# Side-chain replacements in a minibinder for an antibiotic biosynthesis monooxygenase

The target was an antibiotic biosynthesis monooxygenase from Actinomycetes.

Target sequence: MSTRRLIDFEVTSDEGAERVNEALVGVFEALAGQRPDGVRLAYWRVTGGRRFHALIELVDEGPNPLMDIPASRALPGLIGSCVDGGYPRPVTVELVGSYGFDV

Starting binder sequence: HELSPGEREEEIRRAKRFARGLIEKKLDDIEALLDRLARAARSRAEREDVRRFRRRYRRLRRRFRRARTLMELYDVFFELSALEAIAKKRQ

All structures and outcomes here were computed with a structural model and, though plausible, remain unverified by experiment.

## The first and third helices around target Met67

Candidate 1 changed binder Ala15 to Gln, Phe18 to Arg and Ala82 to Ser, and was predicted to bind worse than the starting design, which served as the template (the best design so far). Ala15 had rested against target Pro63 and Ala82 against target Tyr87, while Phe18 had only grazed the target. The candidate had no reliable modelled pose, so its contacts were unknown, but polar groups may have suited those two target rings less than methyl groups did.

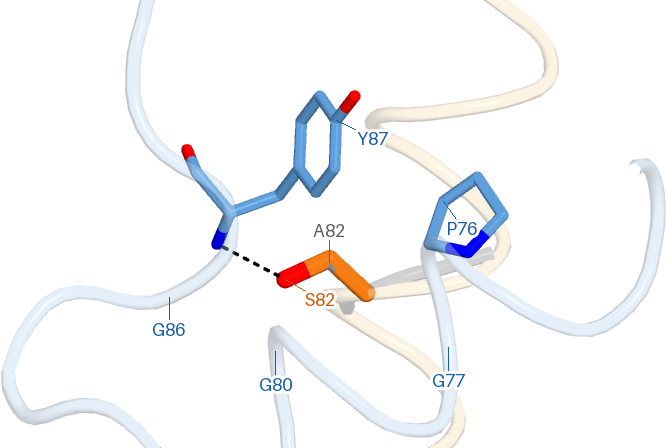
Binder Ala82 to Ser is shown near target Pro76 and Tyr87, with the old side chain gray, the new one orange and target residues blue. Here and below, any dashes link polar atoms that lie close in one sampled model; the text follows the consensus of the predictions, so the two can differ.

Candidate 2, with binder Leu22 to Glu, Tyr74 to Trp and Phe77 to Gln, was computed to be strongly unfavorable. Tyr74 had hydrogen-bonded to the backbone of target Asn64 and leaned on target Met67. Phe77 had covered target Met67 and Arg73, which Leu22 just reached. The new pose was uncertain, but the replacements removed both the tyrosine hydroxyl and nonpolar surface beside the methionine.

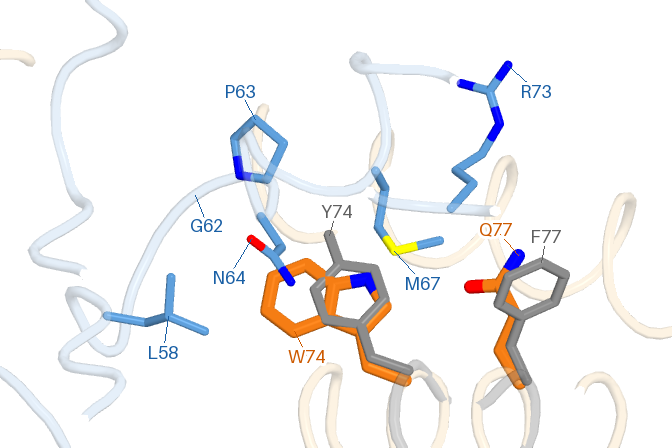
Binder Tyr74 to Trp and Phe77 to Gln are shown with target Asn64, Met67 and Arg73.

Changing binder Ala15 to Trp and Phe78 to His gave candidate 3 far worse predicted binding. Phe78 had nestled among target Met67, Pro76 and Tyr87. Histidine may have fitted there poorly, or tryptophan may have crowded target Pro63; without a dependable pose, the two could not be told apart.

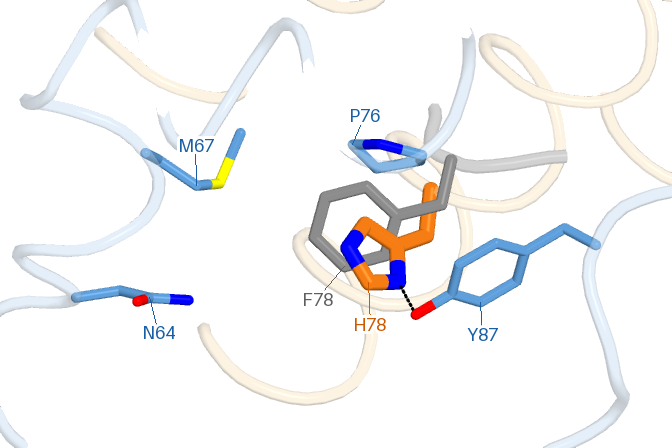
Binder Phe78 to His is shown among target Met67, Pro76 and Tyr87.

Candidate 4 carried binder Ile12 to Val and Phe77 to Met and was predicted to bind much worse. Ile12 had lain against target Glu61. Both replacements kept their nonpolar character, yet no clear binding mode emerged, suggesting that reach or shape mattered: valine is shorter than isoleucine, and methionine lacks a flat ring.

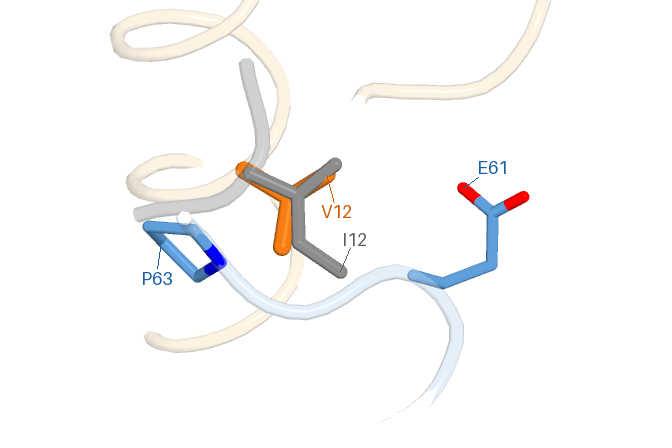
Binder Ile12 to Val is overlaid on the template's pose beside target Glu61 and Pro63.

In candidate 5, binder Ile12 to Asn and Tyr74 to Asn were together computed to be highly unfavorable. Asparagine can form hydrogen bonds, but was probably too short to reproduce the tyrosine's contacts with target Asn64 and Met67. It also offered less nonpolar surface at binder position 12.

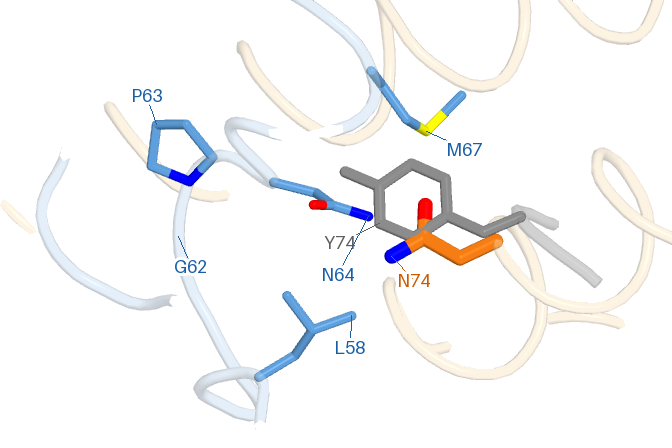
Binder Tyr74 to Asn is shown with target Leu58, Asn64 and Met67.

## Near target Arg5, Arg89 and the Pro63 loop

Candidate 6 combined binder Asp75 to Glu, Ser81 to Ile and Ile86 to Gln, and was predicted to bind far worse. Asp75 had formed a salt bridge with target Arg5, binder Ser81 had brushed target Gly77, and Ile86 had sat on target Gly80. The complex was not reliably modelled. A longer acid may have misaligned the bridge, or the other replacements may have fitted badly against the glycine-bearing target helix.

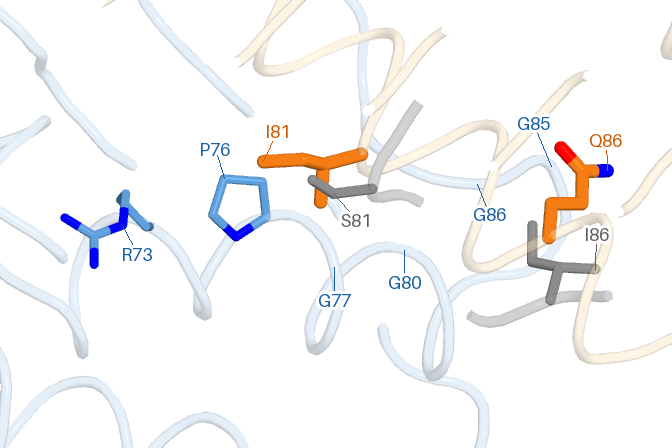
Binder Ile86 to Gln and Ser81 to Ile are shown near target Pro76, Gly77 and Gly80.

Binder Tyr74 to Lys and Glu79 to Ala, in candidate 7, were computed to be very unfavorable. Glu79 had paired with target Arg89 in a salt bridge that alanine cannot make. Lysine removed the ring beside target Met67 and added positive charge facing an arginine-bearing surface. Either could explain the lack of a settled pose.

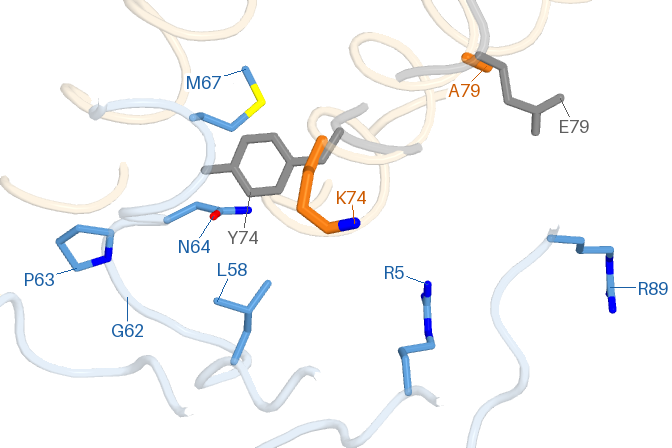
Binder Tyr74 to Lys and Glu79 to Ala are shown with target Asn64, Met67 and Arg89.

Candidate 8 took binder Leu70 to Glu and Ser81 to Phe, and its predicted binding fell sharply. Leu70 had lain along target Gly62 and Pro63, where a carboxylate would probably be costly to bury. Phenylalanine may also have been too large near target Gly77, although no trustworthy structure showed this.

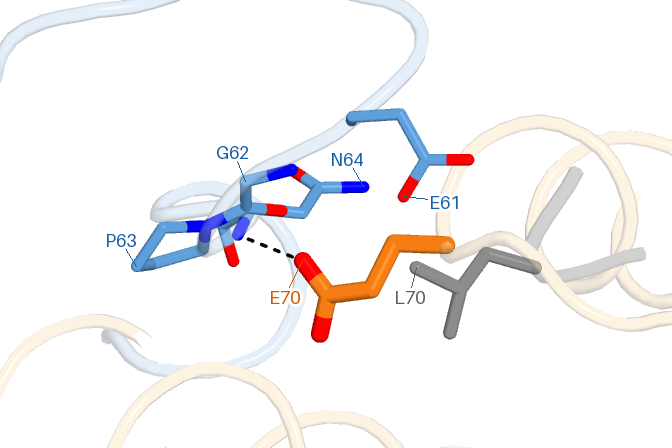
Binder Leu70 to Glu is shown beside target Glu61, Gly62 and Pro63.

Candidate 9, with binder Arg63 to Tyr and Phe77 to Glu, was predicted to bind much worse. Arg63, on the binder's second helix, had stood near the like charge of target Arg89. Any relief of that repulsion was apparently outweighed, plausibly by losing the ring against target Met67 and Arg73. The pose was too uncertain to show whether glutamate could pair with that arginine.

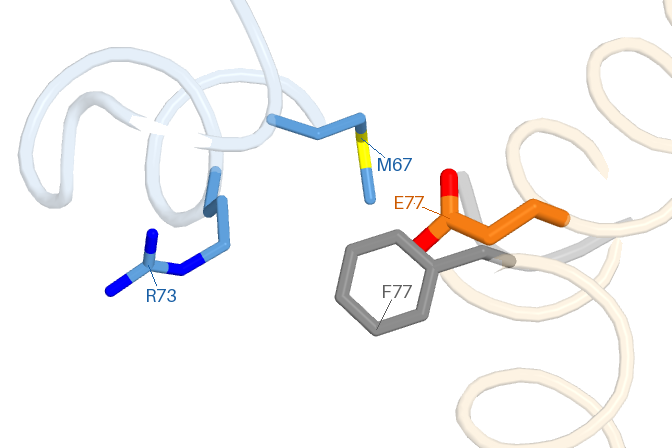
Binder Phe77 to Glu is shown with target Met67 and Arg73.

## The ends of the interface and its middle

In candidate 10, binder Glu11 to Tyr, Phe77 to Glu and Ala85 to His were computed to be strongly unfavorable. Glu11 had only skimmed target Pro63, whereas Ala85 had fitted against target Gly77, possibly leaving little room for histidine. The ring at binder position 77 was also gone again, so no single cause could be assigned.

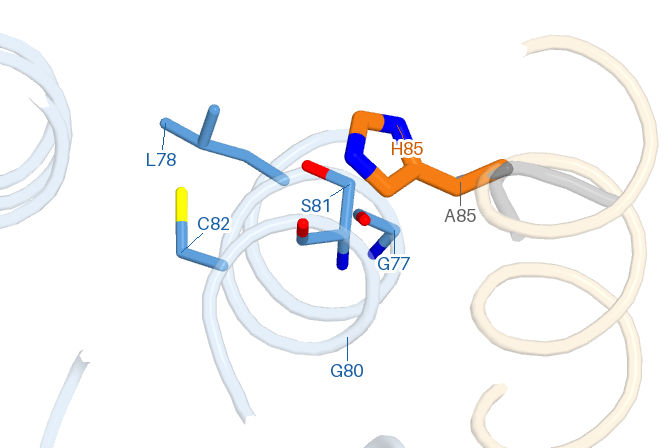
Binder Ala85 to His is overlaid on the template's pose near target Gly77, Gly80 and Ser81.

Candidate 11 changed binder Arg8 to His and Ile86 to Phe and was predicted to bind far worse. Arg8 had made only glancing contact with target Val59, Asp60 and Gly62. A rigid ring may have fitted target Gly80 less well than isoleucine, but the old contacts did not explain so large a loss.

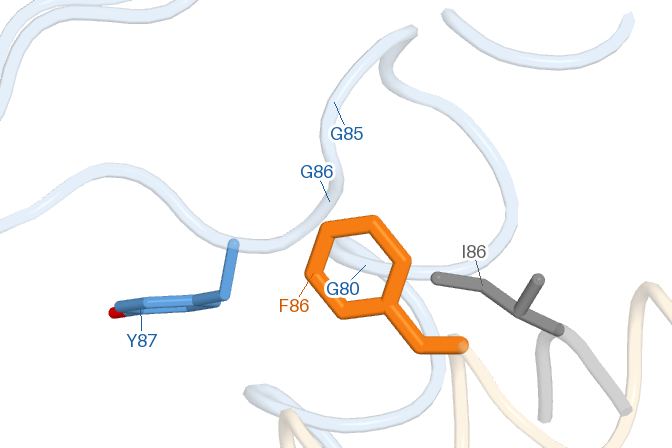
Binder Ile86 to Phe is shown near target Gly80, Gly86 and Tyr87.

Binder Ile12 to Leu, Ala82 to Arg and Ile86 to Leu left candidate 12 with much worse predicted binding. The leucines changed only the branching beside target Glu61 and Gly80. Arginine put a long, charged chain where a methyl group had met target Tyr87, making crowding a reasonable guess in the absence of a firm pose.

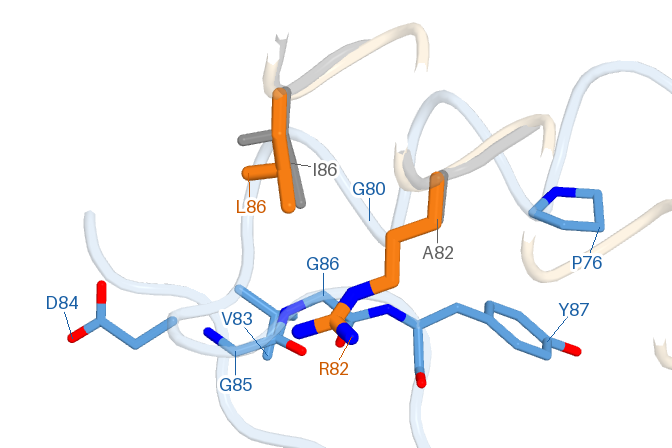
Binder Ala82 to Arg and Ile86 to Leu are overlaid on the template's pose near target Gly80 and Tyr87.

Candidate 13, pairing binder Glu11 to Asp with Phe77 to Val, was computed to be highly unfavorable. The first replacement shortened a residue at the fringe of the interface. The second seemed the likelier cause, since valine would cover less of target Met67 and Arg73 and is a poor helix former.

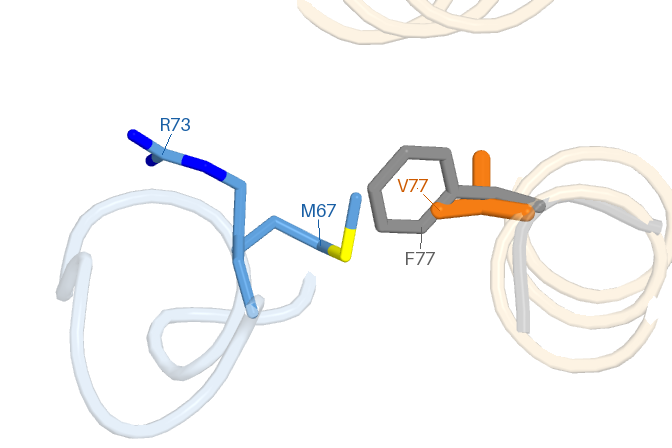
Binder Phe77 to Val is overlaid on the template's pose with target Met67 and Arg73.

## The target's strands

Candidate 14 carried binder Thr69 to His, Met71 to Ile and Tyr74 to Glu, and was predicted to bind far worse. Thr69, in a loop, had hardly reached target Glu61, but Met71 had stretched across target Thr3, Arg5 and Leu58. No convincing pose resulted. Branched isoleucine may have followed those strands less well, while glutamate placed a charge at the tyrosine's packing site.

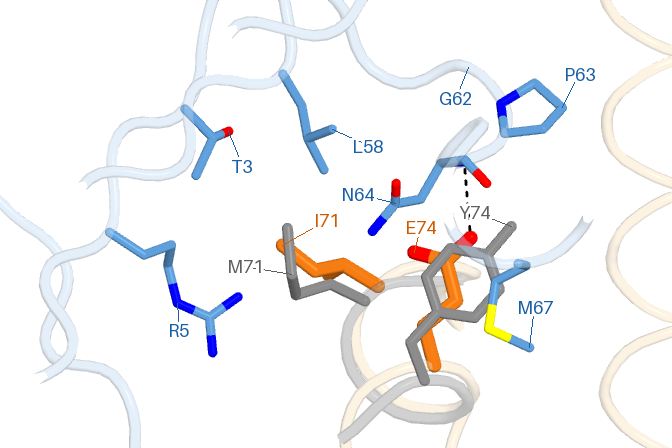
Binder Tyr74 to Glu and Met71 to Ile are shown with target Thr3, Arg5, Leu58 and Met67.

Binder Arg8 to Glu and Met71 to Lys, in candidate 15, were computed to be very unfavorable. Lysine is long and flexible like methionine, but its charge would have approached target Arg5 and the nonpolar Leu58, a likely mismatch. Like the preceding candidates, this one could not be placed with confidence and was dropped, leaving the starting design as the template.

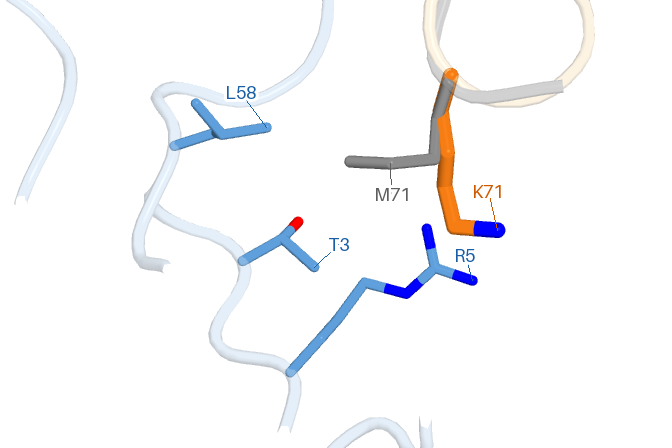
Binder Met71 to Lys is overlaid on the template's pose beside target Thr3, Arg5 and Leu58.

## The target's helices

Candidate 16 changed binder Leu22 to Phe and Ala85 to Gly and was predicted to bind better. Phe22 settled against target Met67 and Arg73, which leucine had only grazed. Gly85 gave up alanine's packing on target Gly77, retaining light contact along that helix. Elsewhere, binder Tyr74 gained target Pro63 and binder Ile86 gained target Gly86, while binder Met71 lost target Thr3 and binder Phe78 lost target Tyr87. The added ring was a plausible source of the gain, but was never tested separately. Both replacements entered the template.

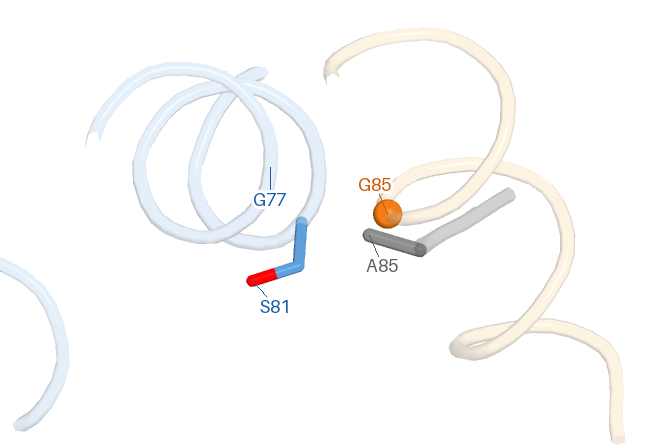
Binder Ala85 to Gly is shown with target Gly77 and Ser81.

Candidate 17 added binder Phe18 to Gln, Phe77 to Trp and Phe78 to Asn, and was predicted to bind far better than the new template. Trp77 kept the packing against target Met67 and Arg73 and added a hydrogen bond to the Arg73 backbone, something an indole NH allows and phenylalanine's ring does not. Asn78 left target Met67 and lay against target Pro76 and Tyr87. Phe18 had also rested on that methionine, whereas Gln18 merely brushed target Asp68.

Binder Met71 picked up target Thr3 and Leu58. Binder Tyr74 also reached that leucine, but lost target Pro63 and its hydrogen bond to target Asn64, and binder Ile86 left target Gly80. The tryptophan's hydrogen bond offered an attractive explanation, though the other replacements and this repacking may have contributed. All three replacements were kept.

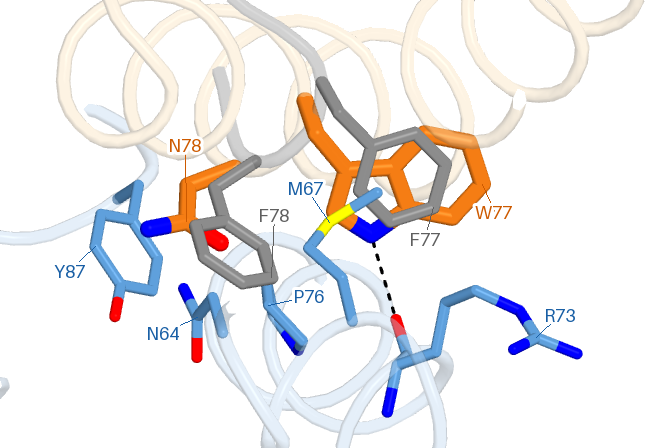
Binder Phe77 to Trp and Phe78 to Asn are shown with target Met67, Arg73, Pro76 and Tyr87.

## The interface as a whole

Candidate 17 was the best design overall, with a confidently modelled interface and far better predicted binding than the start. It carried Phe18 to Gln, Leu22 to Phe, Phe77 to Trp, Phe78 to Asn and Ala85 to Gly.

Final binder sequence: HELSPGEREEEIRRAKRQARGFIEKKLDDIEALLDRLARAARSRAEREDVRRFRRRYRRLRRRFRRARTLMELYDVWNELSALEGIAKKRQ

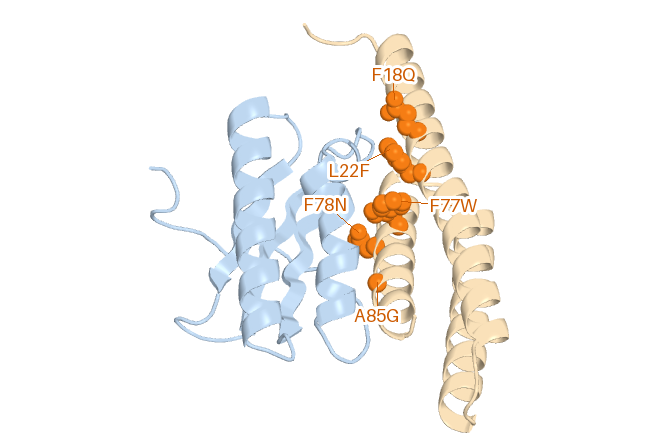
The final complex is shown with the target pale blue, the binder pale orange and side chains that differ from the start as orange spheres.

Because replacements always came in groups, preferences at single positions remained inferences. The predictions favored aromatic rings against target Met67 and Arg73, supplied by binder Phe22 and by Trp77 with its hydrogen bond to the target backbone. They also favored keeping binder Tyr74 against target Leu58, Asn64, Leu66 and Met67, apparently more for packing than for hydrogen bonding. On the target's strands, they favored flexible, nonpolar binder Met71 and the salt bridge from binder Asp75 to target Arg5.

Around this center, the favored binder kept nonpolar Ile12 and Leu70 along the target loop, small Ala15 and Ala82 against target Pro63 and Tyr87, and Lys89 hydrogen-bonded to the backbone of target Ser81. It accommodated neutral amides at positions 18 and 78 and glycine at 85. The predictions disfavored binders with a charge at 70 or 71, larger side chains at 15, 82 or 85, a replacement for Tyr74, or a nonaromatic residue at 77.